# Mutating a minibinder against a bacterial DUF1653 protein

The target is a DUF1653 domain-containing protein from bacteria.

Target sequence: MSDDNTASTADGESFGVEPGTYRHFKGARYEVIGVGRHSETEEPYVFYQTTTTPPTSWVRPLVMFVEPVSRDGYEGPRFARVEDAAD

Starting binder sequence: SKKELEEVKKAMKSGKLSAAAKLRLVLKLYWKLKREGIVPKKEAEKLEYRAYSIFAEYSESKSKRKKARAERALDKILEKIIKKMEKALQ

Predicted structure:
Amino acid sequence: MSDDNTASTADGESFGVEPGTYRHFKGARYEVIGVGRHSETEEPYVFYQTTTTPPTSWVRPLVMFVEPVSRDGYEGPRFARVEDAAD
Amino acid sequence: SKKELEEVKKAMKSGKLSAAAKLRLVLKLYWKLKREGIVPKKEAEKLEYRAYSIFAEYSESKSKRKKARAERALDKILEKIIKKMEKALQ
């Protein structure tokens, strides 16, 4: 069965928010698990968790997850992907 | 629907909405009309993706000039989406 050859650019379903480690602008780290849509409104939401044991699970509208923050001398995204885990 | 769209248009012109608020407001109605079959699904999803991509550029921009340019681009794509909803509701 190989009828899904369109390479579905539905990769855009994550809207650029990939699973992995993110740093909140206040410094805390979170693990993004994935992106899902609100079943009634279809708005995308980010599902993420704290790095504690046990973790706390959170959801936030995707727009609110990626939105810019301008506060206390910081200007940038509310959550930023950690590219290098070595810091 | 037509009444909802006029409310969205009025809010967009108020000048009081953040970029995030504008995006969410317009897309909520667009998704509703997509779900109801009033706007074509494939085209709607393409414009939705573009709007989010522009918003990501807006959020990542540190330069006031680049951020303003991205916000203008966002407003343009949202106006395009509003026009498509208008046509679909005629």
């Amino acid at each position: 069965m190989s009828d899904d050859n369109t390479a579905s650019t539905a990769d855009g379903e994550s809207f650029g928010v990939e699973p992995g480690t993110y740093r909140h602008f206040k410094g805390a780290r979170y693990e993004v698990i994935g992106v899902g849509r609100h079943s009634e409104t279809e708005e995308p939401y980010v599902f993420y968790q704290t790095t504690t044991t046990p973790p706390t699970s959170w959801v936030r509208p995707l727009v609110m997850f990626v939105e810019p923050v301008s506060r206390d001398g910081y200007e940038g995204p509310r959550f930023a992907r950690v590219e290098d885990a070595a810091d | 629907s037509k009444k909802e769209l006029e409310e969205v248009k009025k809010a967009m012109k108020s000048g009081k909405l953040s970029a995030a608020a504008k995006l969410r407001l317009v897309l909520k109605l667009y998704w509703k009309l997509k779900r109801e079959g009033i706007v074509p699904k494939k085209e709607a999803e393409k414009l939705e993706y573009r709007a989010y991509s522009i918003f990501a550029e807006y959020s990542e921009s540190k330069s006031k000039r680049k951020k303003a340019r991205a916000e203008r681009a966002l407003d343009k794509i949202l106006e395009k989406i509003i026009k498509k909803m208008e046509k679909a509701l005629q």

Every structure and binding effect described here is predicted by computer, not measured.

## Round 1: Y49R + A56Y

In the binder's third helix, Y49 rests against target G12 and F15, while A56 has no steady partner. With both mutations, predicted binding is stronger, and this becomes the running best. R49 keeps the G12 contact and Y56 reaches target V66. The larger residue at 56 may fill empty space, but the two effects cannot be separated.

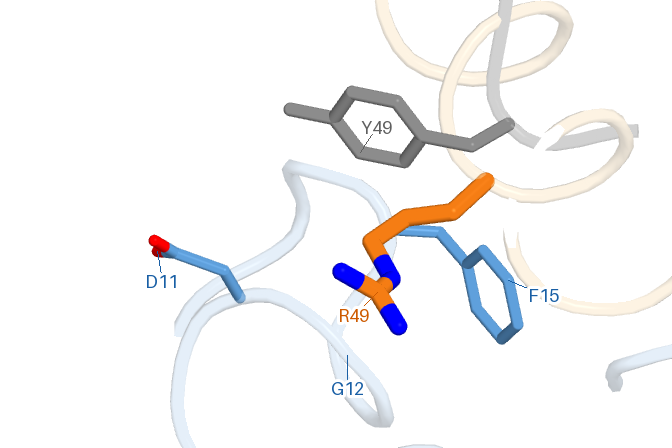
Y49R beside target D11, G12 and F15, with the old side chain gray, the new one orange and target residues blue. Throughout, dashed lines are the polar contacts of just the one model drawn; the text follows the consensus of the predictions, so the two can differ.

## Round 2: E48Q + F55E

Binder E48 touches target F15 and forms a salt bridge with R37, while binder F55 lies on target V63, V66 and E67. Predicted affinity decreases sharply, and no reliable bound arrangement emerges. Either losing the charge pair or putting an acid against valines could be responsible.

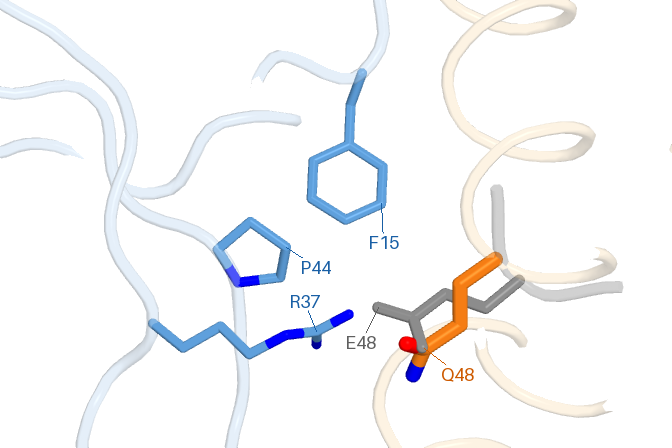
E48Q laid onto the earlier pose, near target F15, R37 and P44.

## Round 3: L27M

L27, in the binder's second helix, makes no lasting target contact. Methionine is predicted to boost binding and is carried forward. It finds no partner either, but binder R35 now touches target T41, and binder Y56 hydrogen-bonds to the backbone of target G16. The flexible side chain may let the helices settle differently.

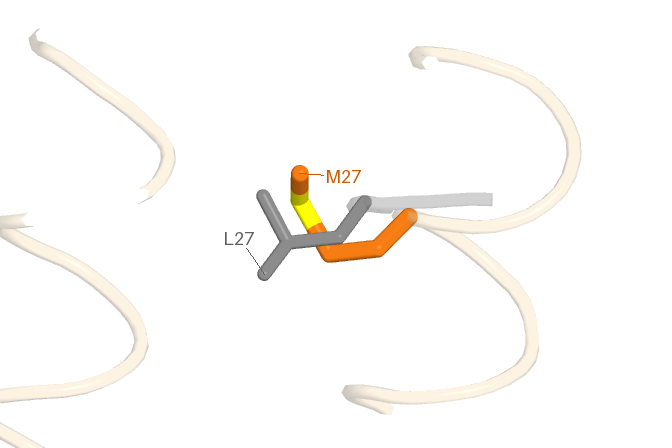
L27M, with no target residue close enough to draw.

## Round 4: R24V

Binder R24 pairs with target E43 and lies across P61, V63 and M64. The variant is predicted to bind far more weakly, and its placement is uncertain. Valine probably fails to replace both the positive tip and the long stem that covers those nonpolar residues.

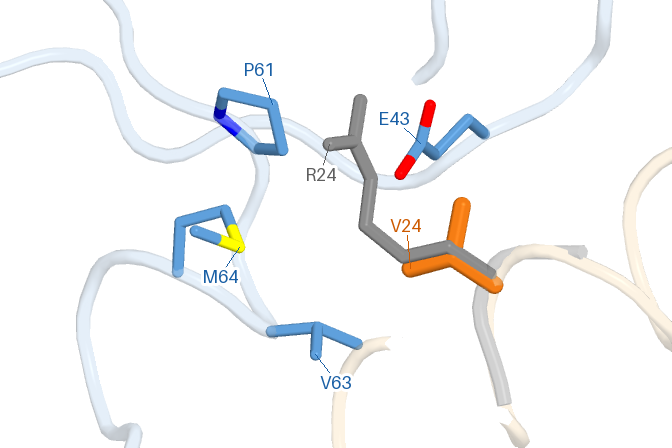
R24V laid onto the earlier pose, near target E43, P61, V63 and M64.

## Round 5: E60L

E60, in the binder's third helix, has no steady target contact. Predicted affinity increases with leucine, giving a new running best. L60 meets target P77, although shedding the acid could matter as much as this nonpolar contact.

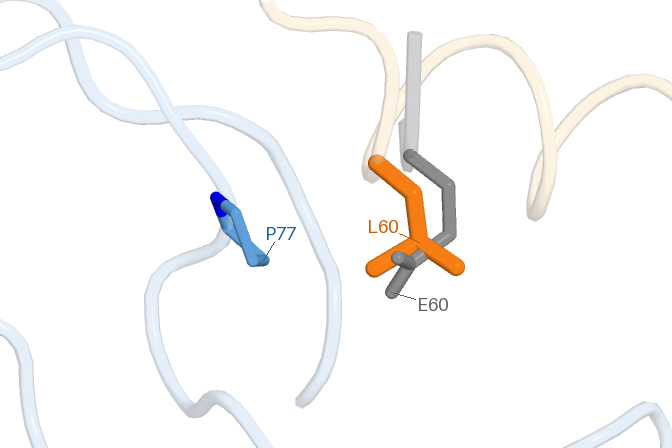
E60L beside target P77.

## Round 6: W31Y + Y56V

Binder W31 covers target E42, E43 and P44. Binder Y56 hydrogen-bonds to target G16 and leans on both it and V66. Together the mutations are predicted to be very harmful, leaving no dependable pose. Both shrink an interface side chain, so either could be the cause.

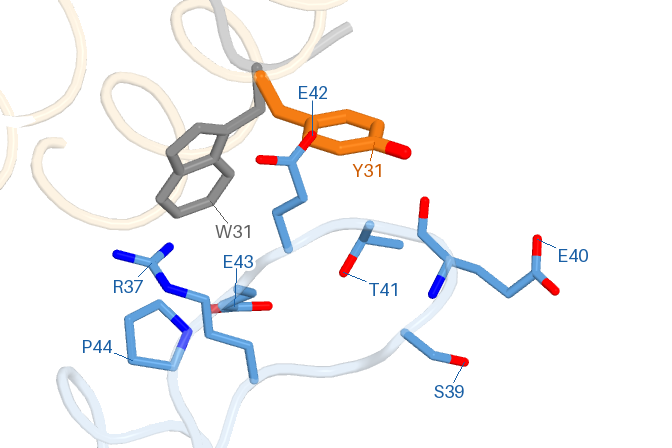
W31Y laid onto the earlier pose, near target R37 and S39 through P44.

## Round 7: Y56F

This mutation removes only the hydroxyl from binder Y56, which contacts target G16 and V66. Predicted binding is weaker, so tyrosine stays. F56 nestles against target F15, L62 and V66 but cannot hydrogen-bond to G16, suggesting that this bond is worth more than the added nonpolar contacts.

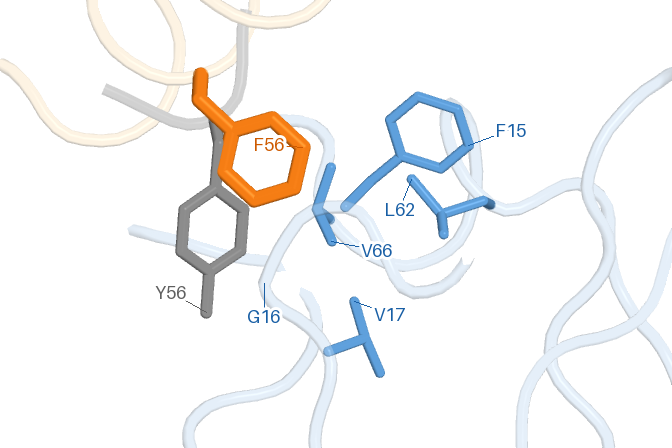
Y56F among target F15, G16, V17, L62 and V66.

## Round 8: R24G + K41Q

Binder R24 engages target E43, P61, V63 and M64, whereas binder K41 has no regular partner. The pair is predicted to diminish binding greatly, and the complex is poorly defined. Round 4 makes the missing arginine the likelier cause, and glycine may also loosen the helix, but K41Q is not tested alone.

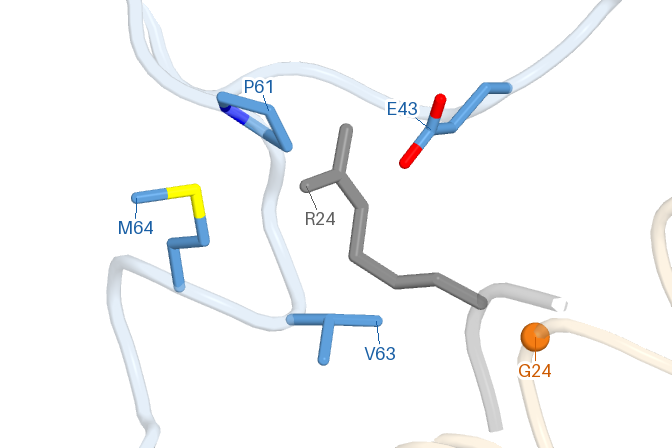
R24G near target E43, P61, V63 and M64.

## Round 9: A20L + Y52L

Binder A20 only grazes target V63, M64 and E67, while binder Y52 sits against target F15, P44, L62 and V63. Predicted affinity decreases steeply, with no trustworthy pose. Leucine might crowd position 20, leave a gap at 52, or both.

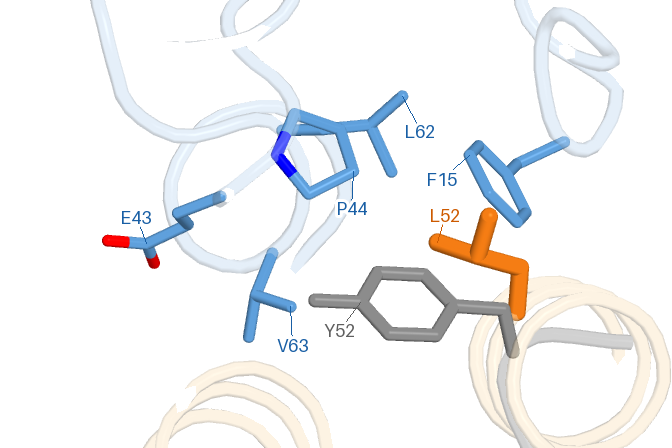
Y52L laid onto the earlier pose, near target F15, E43, P44, L62 and V63.

## Round 10: E45R

E45, in the binder's third helix, holds no steady contact with the target. Reversing its charge is predicted to be harmless but brings no clear gain, so the running best stands. R45 also lacks a partner, which probably explains the indifference.

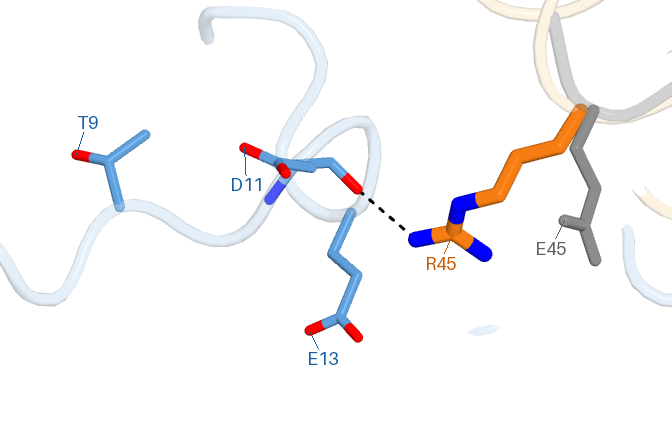
E45R with target T9, D11 and E13.

## Round 11: A20V

Binder A20, which brushes target V63, M64 and E67, now changes alone. The variant is predicted to bind more weakly and is dropped. V20 touches the same residues just as lightly, while binder R24 loses its contact with target M64. Extra bulk here may disturb the neighboring arginine.

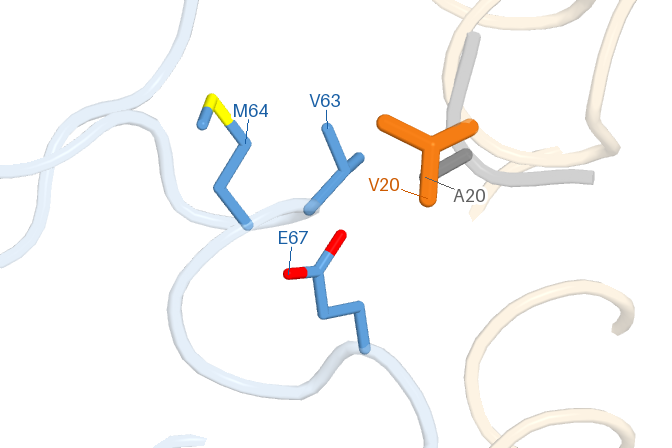
A20V beside target V63, M64 and E67.

## Round 12: R49Y + Y56D

Binder R49 now only skims target F15, and binder Y56 contacts target G16 and V66. Predicted binding is much weaker. The binder adopts a different pose, with Y49 against target F15 and G16 and D56 just reaching target P77. Since the starting design tolerates Y49, the short, charged aspartate is the stronger suspect, though neither mutation is isolated.

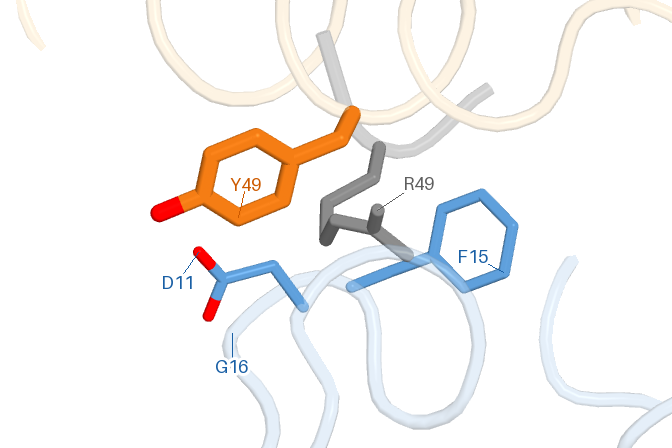
R49Y with the old binder laid onto the new pose, near target D11, F15 and G16.

## Round 13: Y56I

Isoleucine replaces binder Y56, the partner of target G16 and V66. This is predicted to be severely harmful, and the binder finds no convincing placement. Isoleucine lacks the hydroxyl, as phenylalanine does, and its branched shape may fit worse than a flat ring.

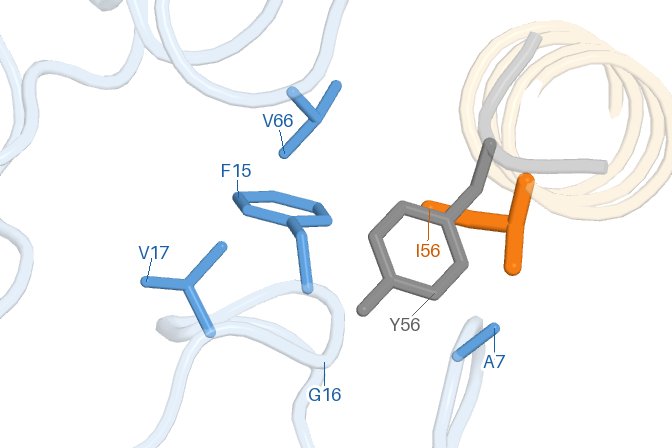
Y56I near target A7, F15, G16, V17 and V66.

## Round 14: L23M

L23, in the binder's second helix, rests on target V63. Despite the similar chemistry, predicted affinity decreases drastically and the pose becomes unreliable. Leucine's shape may be essential here, but its lone contact hardly explains so large a loss.

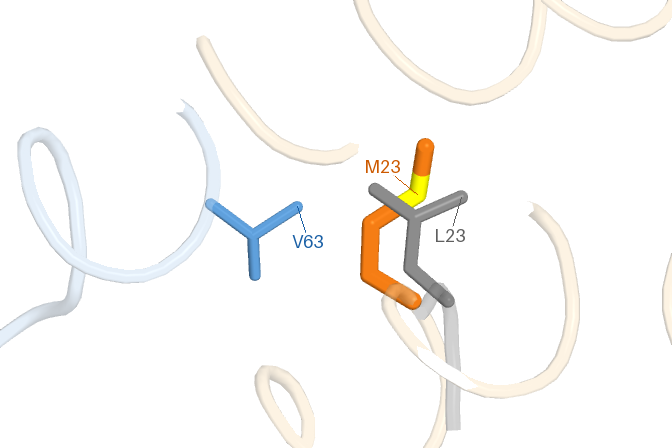
L23M beside target V63.

## Round 15: R35E

Binder R35 lies along target T41 and E42, hydrogen-bonding to the T41 backbone and forming a salt bridge with E42. Glutamate is predicted to diminish binding substantially. E35 loses those interactions and sits near target E42, where the like charges probably repel.

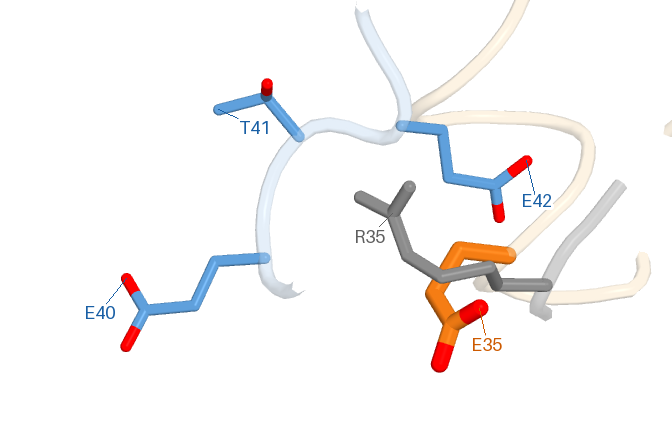
R35E near target E40, T41 and E42.

## Round 16: E45R + L60T

Binder E45 has no steady partner, and binder L60 touches target P77. The double mutant is predicted to bind more tightly and becomes the running best. Neither new residue holds a target contact, binder Y56 leaves target V66, and binder S59 loses its hydrogen bond to that residue's backbone. The contacts therefore do not explain the gain. E45R alone made little difference, which points to T60 or the combination.

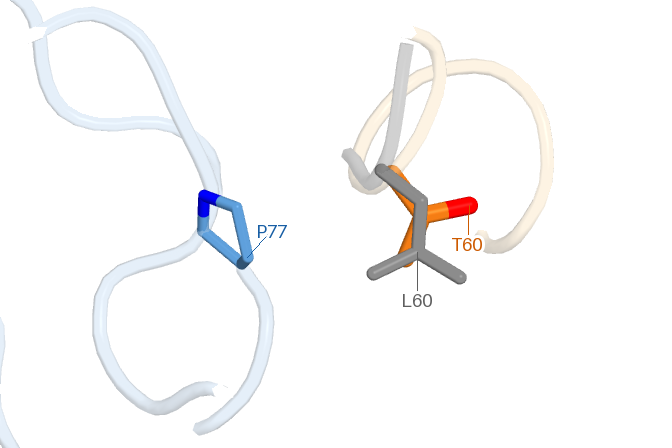
L60T near target P77.

## Round 17: R35Q

Binder R35 now hydrogen-bonds to the backbones of target E40 and T41 and still pairs with E42. With glutamine, predicted binding is far weaker and no credible pose remains. Even a neutral replacement is costly, suggesting that arginine's charge and reach both matter.

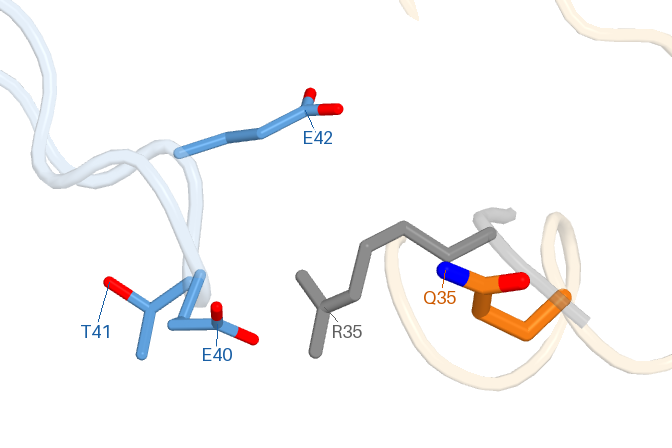
R35Q near target E40, T41 and E42.

## The resulting design

The best design overall comes from round 16 and carries L27M + E45R + Y49R + A56Y + E60T. It is predicted to bind much more tightly than the start, with a confidently modelled interface.

Final binder sequence: SKKELEEVKKAMKSGKLSAAAKLRLVMKLYWKLKREGIVPKKEARKLERRAYSIFYEYSTSKSKRKKARAERALDKILEKIIKKMEKALQ

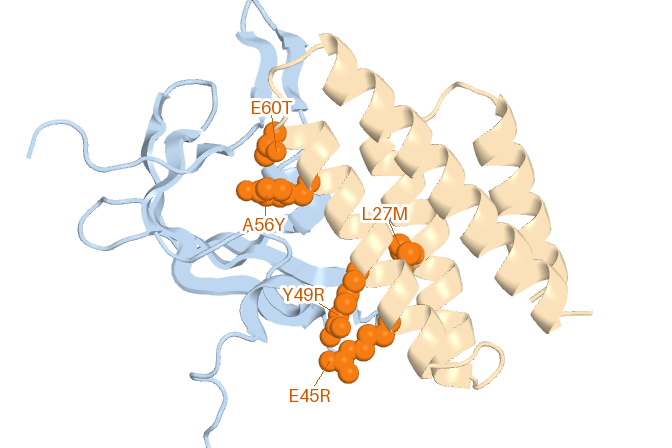
The final complex, with the target pale blue, the binder pale orange and side chains that differ from the start as orange spheres.

## What this target wants

The predictions favor long, positive side chains facing the target's acidic E40 to E43 stretch. Binder R24 pairs with target E43, and binder K34 and R35 with target E42. Replacing either arginine is predicted to be very harmful.

Around the target's nonpolar F15, P44, L62, V63 and V66, the favored binder keeps L23 and the aromatic W31, Y52 and F55, with E48 pairing with target R37. The last four change only in double mutants, so their individual importance is less certain. Binder position 56 does best with tyrosine, whose hydroxyl appears to anchor it to the target's G16 backbone, while binder Y58 and S59 extend the interface to target P68.

Positions without steady target contacts also deserve attention, as binder M27 and the R45 and T60 pair show. The predictions argue against extra bulk at binder position 20, methionine at 23, an acid at 35, and branched or acidic residues at 56.